The target is RNA polymerase subunit sigma-70 from Bacillota.

Target sequence: MRKVDKGVIKDEKSIIKDDLIAQLAIKGATQKFYISLVDDYVSLWQIKNNLIEDIEKRGVSVEYNNGGGQKGYKKNDSIAELNKTNAQMLKILSELGLRGADIKSCDIDDEL

Starting nanobody, numbered sequentially like the target: QVQLQESGGGLVQAGGSLRLSCAASGSLDNIILMGWYRQAPGKEREFVAGILVYRPIYYADSVKGRFTISRDNDTVYLQMNSLKPEDTAVYYCAAFKYGASNGNDATFYWGQGTQVTVSS

Backbone model:
Amino acid sequence: MRKVDKGVIKDEKSIIKDDLIAQLAIKGATQKFYISLVDDYVSLWQIKNNLIEDIEKRGVSVEYNNGGGQKGYKKNDSIAELNKTNAQMLKILSELGLRGADIKSCDIDDEL
Amino acid sequence: QVQLQESGGGLVQAGGSLRLSCAASGSLDNIILMGWYRQAPGKEREFVAGILVYRPIYYADSVKGRFTISRDNDTVYLQMNSLKPEDTAVYYCAAFKYGASNGNDATFYWGQGTQVTVSS
């Protein structure tokens, strides 16, 4: 039970981490190796969001210079990296037998 | 460092109800899961229900819809309705601590257990 602020909405990263760690605890899989894979997942989750933000800012087609002074357009590299990052995140969940977190601030009232 | 005290077990007829209580005391910071496990004779301890502050409640499939976990301050409750003989077991309160301070402190704490017996 955490004694951090009641009623304060925790950041999304912490909620995801706590949910995955709780699922590990339920399975009895709390060795350091498994915990470190959850840390890896959370890090990839942050990278995924940064890549999404880049795609939103620059779009799917970006201007480039080929080094000879010519300009053109190419696919935003973040798209391919986003797909790879998402695939790795799913692979980690699969290896641990975990489900992706339902990112809600609170579900306790569903049981009242 | 965490002390857990269960109460509320007993003998009940099939279809009946019991409410288990677990009072936690000691150093309660960094508990991320509190819940209930059970162990029938000759079987491994298995998860029943668990709760975190402000996040999903977890139930084993075998008790979903029949059991309800809730929390009031440092006390966790398990309301067990529509009890079946296969629910007969020793029920253990559990608290799981996880903190980043000085590394990985992933530790389970257990109560002494309370017997639940469901007669048919």

All structures and binding changes here come from computation, and none has been measured.

The first mutant changes L to Y at position 52 and I to T at 57 in CDR2, plus K to R at 97 and Y to F at 98 in CDR3. L52 touches target A22, Y98 lies against target K17, I21 and I35, and the others lack steady contacts. Provided these substitutions are present, the binder's hold is predicted to tighten, so this becomes the incumbent. In a shifted pose, Y52 reaches target D18 and D19, while F98 keeps the same partners without a hydroxyl. Both rings plausibly help, though neither is tested alone.

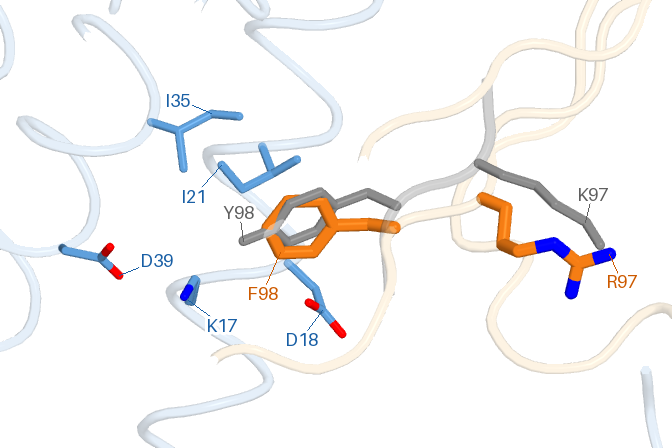
Y to F at 98 and K to R at 97 near target K17, I21 and I35, with old side chains gray, new ones orange and target residues blue. The close-ups each come from a single predicted structure, whose polar contacts are dashed; the description keeps to bonds found in a majority of the models.

Next come R to S at 55, Y to F at 58, F to Y at 96 and F to T at 108. R55 forms a salt bridge with target D19, Y58 meets target Q23 and I26, F96 covers target I21, A25 and T30, and F108 touches target A25. The combination is a large predicted loss for binding. No reliable pose emerges, perhaps because a charge pair and hydrophobic cover disappear together.

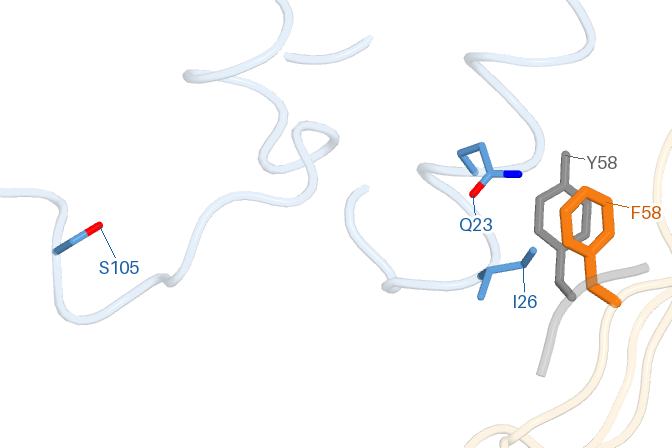
Y to F at 58, with target Q23 and I26.

Within CDR2, take Y to F at 52, V to P at 53 and P to R at 56. Y52 rests on target D18 and D19, V53 grazes target D5, and P56 has no steady partner. Under this variant, the modelled interaction is disfavoured. F52 moves to target A22 and R56 pairs with target D19, but binder I32 and L33 lose packing on target D18, A22 and I26. That loss may outweigh the new salt bridge.

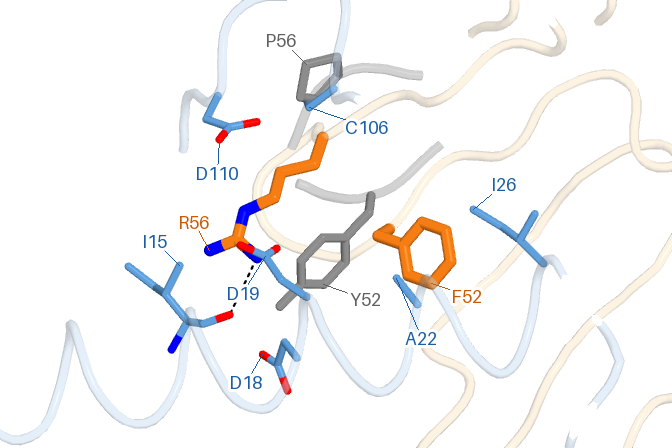
Y to F at 52 and P to R at 56, near target I15, D19 and A22.

Another mutant has Y to K at 52, P to L at 56 and N to D at 104. Y52 contacts target D18 and D19, P56 is free, and N104 hydrogen-bonds to target K17 and D39 while touching I35. Here the model expects binding to fall. The pose is uncertain, but losing the ring and placing an acid near target D39 are plausible costs.

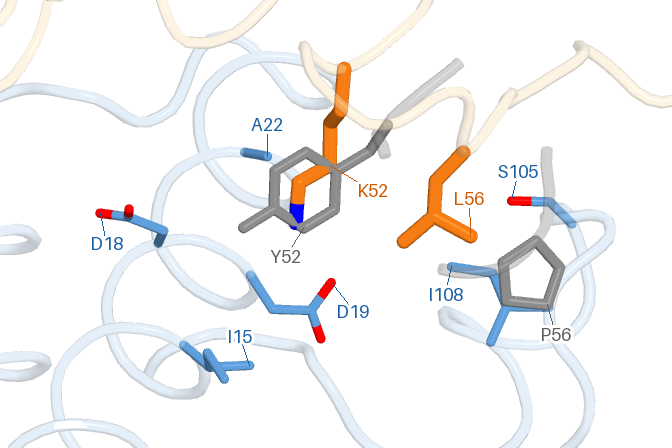
Y to K at 52 and P to L at 56, near target D18 and D19.

Now try P to T at 56, T to I at 57, F to Y at 96 and A to F at 106. P56 is free, T57 and A106 just brush target I108 and T30 respectively, and F96 covers target I21, A25 and T30. If these are engineered in, the target is predicted to find the binder a much looser partner. No dependable pose results; two enlarged side chains might crowd target T30.

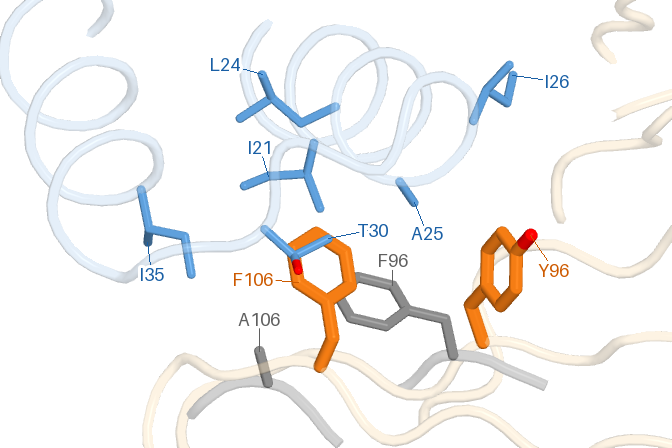
F to Y at 96 and A to F at 106, near target A25 and T30.

F to Y at 96 returns alongside L to N at 28 in CDR1 and F to R at 98. L28 grazes target M1, while both phenylalanines share target I21. With these present, the predicted hold stays about the same, and the incumbent stands. The binder docks differently, with Y96 on target I21 and R98 forming a salt bridge to target D18. Tyrosine at 96 can therefore be accommodated, at least in this pose.

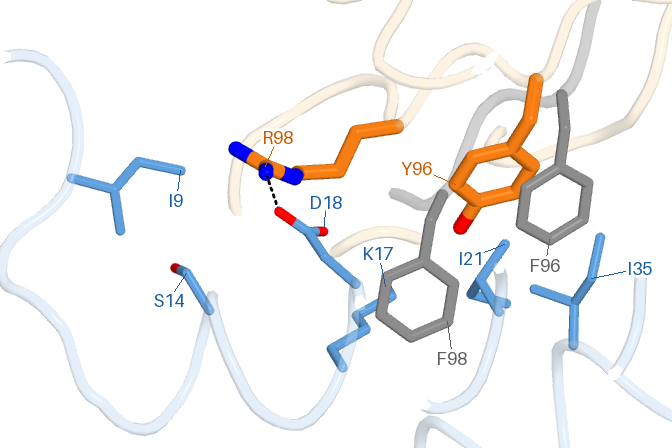
F to R at 98 and F to Y at 96 near target D18 and I21, with the old binder laid onto the new pose.

Consider N to M at 30, I to L at 31 and A to S at 106. N30 and A106 skim target V4 and T30 respectively, and I31 rests on target M1. This set is a large computed loss for binding. It yields no trustworthy pose, and such sparse contacts do not explain why.

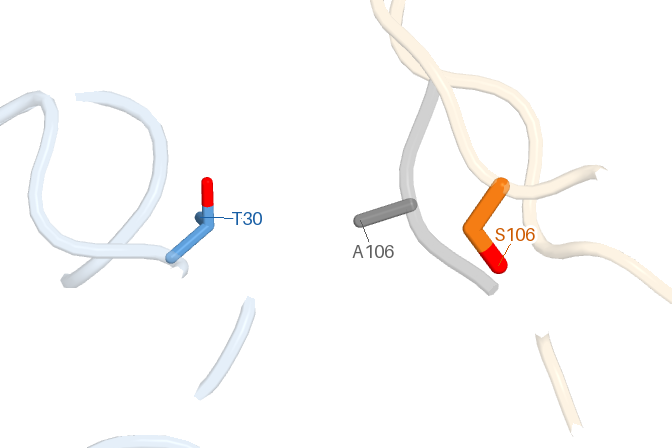
A to S at 106 beside target T30, overlaid on the incumbent's pose.

The next substitutions are D to N at 29, L to P at 33, Y to F at 54 and F to P at 108. D29 is free, L33 touches target I26, Y54 meets target K10 and I15, and F108 touches target A25. Interaction is predicted to be strongly disfavoured. No convincing pose forms; the prolines may distort the backbone while reducing hydrophobic cover.

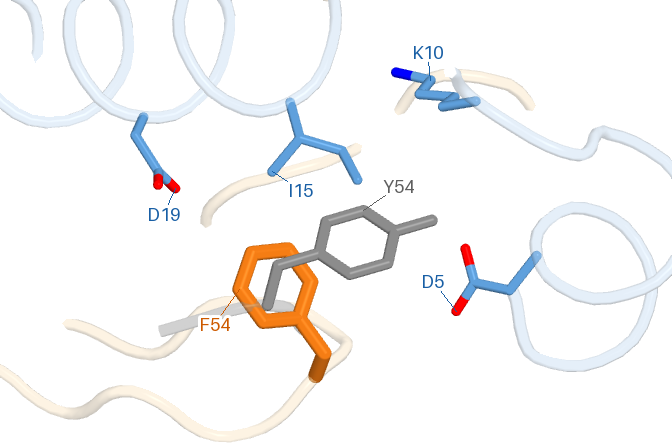
Y to F at 54 near target K10 and I15, overlaid on the incumbent's pose.

Then come Y to S at 54, P to G at 56, N to Y at 104 and A to Q at 106. Y54 leans on target K10 and I15, P56 is free, N104 bonds to target K17 and D39, and A106 grazes target T30. The model expects binding to rise, making this the incumbent. As the pose shifts, S54 hydrogen-bonds to target D19, Y104 lies against target K32 and I35, and Q106 bonds to target T30, including its backbone. These gains apparently outweigh binder F96 leaving target I21 and T30, and binder Y37 losing its bond to target A25.

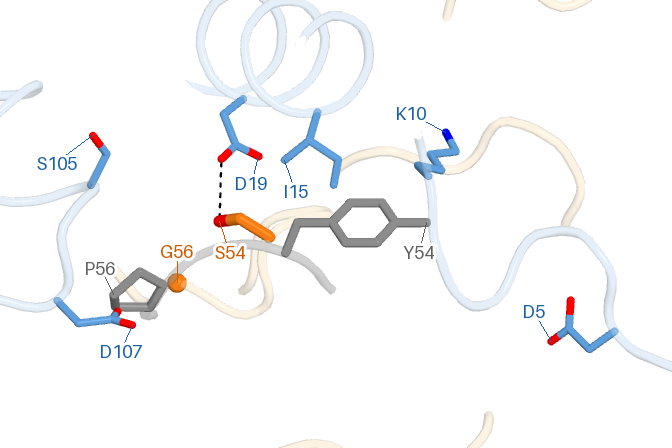
Y to S at 54 and P to G at 56, near target K10, I15 and D19.

On that background go Y to K at 58, A to D at 100 and F to W at 108. Y58 barely reaches target I26, A100 is free, and F108 sits on target A25. The target is expected to find this a tighter partner, and it becomes the incumbent. The pose moves again, with K58 against target I26, W108 on target A25 and D100 unengaged. Lysine's long hydrocarbon stem and tryptophan's broader ring may both improve packing.

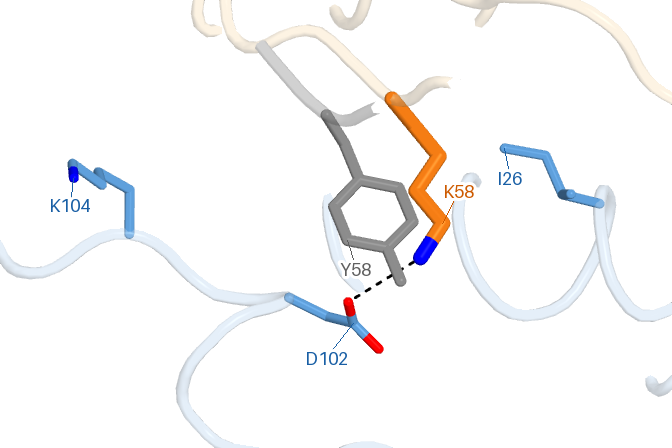
Y to K at 58, with target I26 and D102.

The following mutant makes D to Y at 29, I to W at 31 and R to F at 55. None of these residues now contacts the target steadily. With all three substitutions, the hold is predicted to loosen sharply. No credible pose appears, and lost contacts cannot explain it, though bulky rings might disturb the loops.

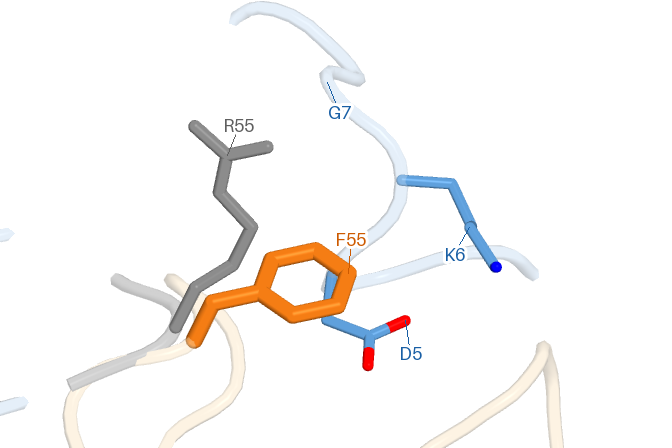
R to F at 55 near target D5 and K6, overlaid on the incumbent's pose.

Take S to G at 27, L to Y at 28, F to L at 98 and S to E at 101. Only F98 has steady partners, target I21 and I35. The set is roughly binding-neutral in the model and is not kept. In a shifted pose, L98 retains only target I21, Y28 reaches target K6, and E101 and binder N102 form backbone hydrogen bonds with target K17. The additions may offset the smaller side chain at 98.

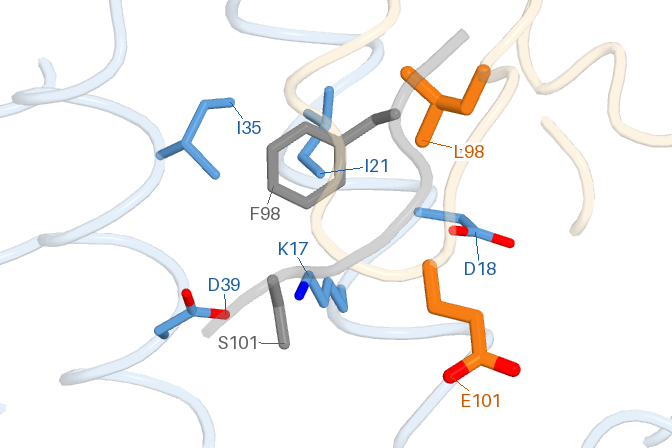
F to L at 98 and S to E at 101, near target K17, I21 and I35.

Next are L to G at 33, F to Q at 98 and Y to N at 104. L33 covers target I26, F98 target I21 and I35, and Y104 target K32 and I35. Under this variant, the computed interaction is heavily disfavoured. The pose is unresolved, probably because three isoleucines lose hydrophobic partners at once. N104 served in earlier incumbents, so it is unlikely to be solely responsible.

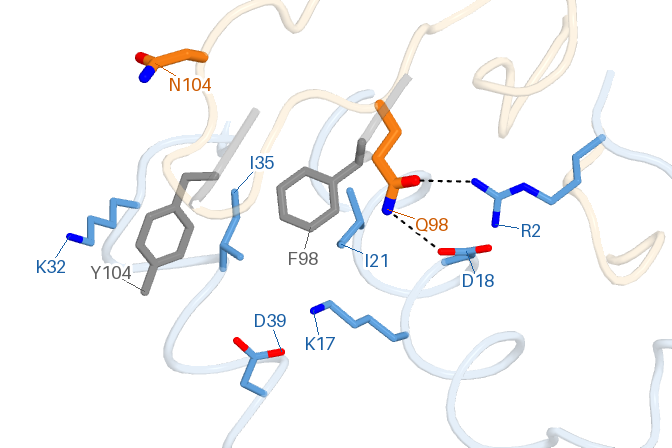
F to Q at 98 and Y to N at 104, near target I21, K32 and I35.

Another combines Y to F at 52, K to R at 58, F to V at 96 and Y to F at 104. Y52 now spans target D19, A22, Q23 and I26; the others touch target I26, A25, and K32 with I35, respectively. The model expects binding to fall steeply. With no settled pose, the cause is unclear, although both mutants carrying F52 fare worse, hinting that the hydroxyl matters.

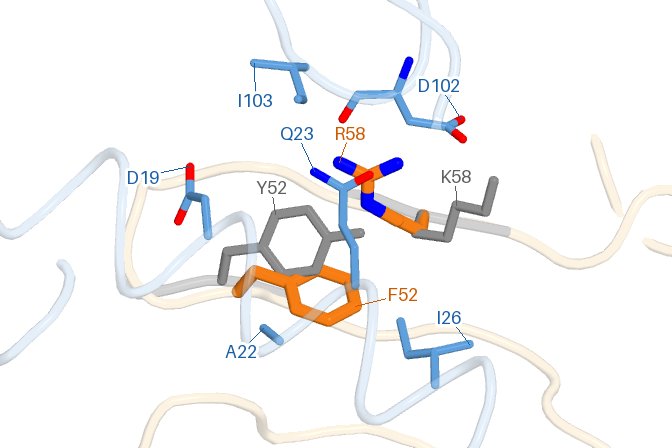
Y to F at 52 and K to R at 58 near target D19, Q23 and I26, overlaid on the incumbent's pose.

Now take L to Q at 28, S to R at 54, F to M at 96 and Y to D at 104. L28 is free, S54 bonds to target D19, F96 touches target A25, and Y104 meets target K32 and I35. The target is predicted to find this a far looser partner. No reliable pose forms; arginine may not fit serine's space, and aspartate offers little to an isoleucine.

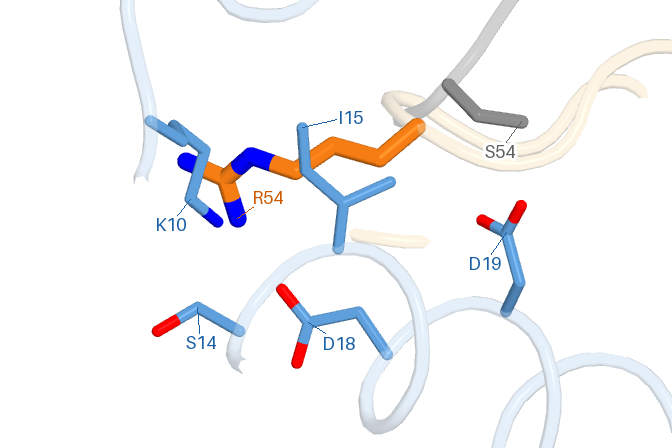
S to R at 54 near target D19, overlaid on the incumbent's pose.

Consider D to L at 29, Y to D at 52, S to A at 101 and Y to H at 104. D29 and S101 are free, Y52 spans target D19, A22, Q23 and I26, and Y104 covers target K32 and I35. With these present, the modelled hold loosens greatly. The pose shifts, D52 sits close to target D19, and H104 keeps only target K32. Charge repulsion and lost packing are the likely causes.

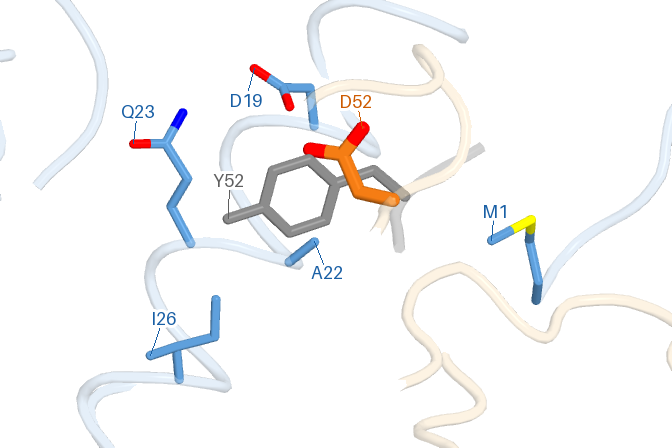
Y to D at 52, with target D19, A22, Q23 and I26.

The best design is the incumbent made by the substitutions at 58, 100 and 108. It is predicted to bind far better than the start, with moderate confidence in its interface.

Final sequence: QVQLQESGGGLVQAGGSLRLSCAASGSLDNIILMGWYRQAPGKEREFVAGIYVSRGTKYADSVKGRFTISRDNDTVYLQMNSLKPEDTAVYYCAAFRFGDSNGYDQTWYWGQGTQVTVSS

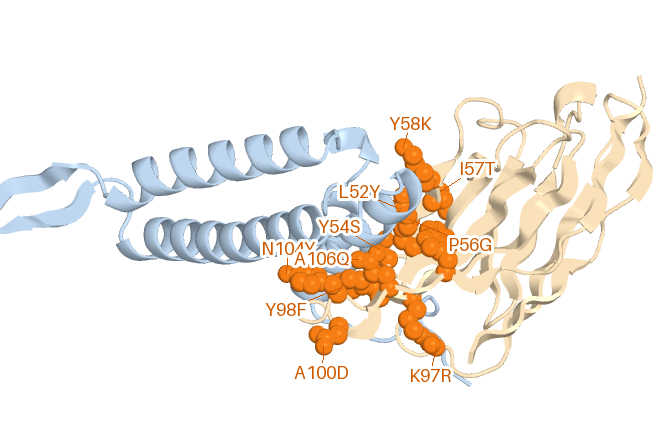
The final complex, target pale blue and binder pale orange, with side chains that differ from the start as orange spheres.

The predictions favor hydrophobic cover over the target's helical I21, A22, A25, I26 and I35. The binder supplies it through I32, L33, F47 and the stem of K58, with rings at 52, 96, 98, 104 and 108. Tyrosine is preferred at 52, while 98 tolerates alternatives when other contacts change too. Around this patch, the favored polar partners are a small hydrogen-bond donor at 54 for target D19, glutamine at 106 for target T30, and framework R71 for target D5.

Since substitutions always come in groups, individual preferences remain inferences. The predictions argue against acids at binder 52 or 104, proline or glycine at 33, a cluster of new aromatics at 29, 31 and 55, and stripping several hydrophobic contacts at once.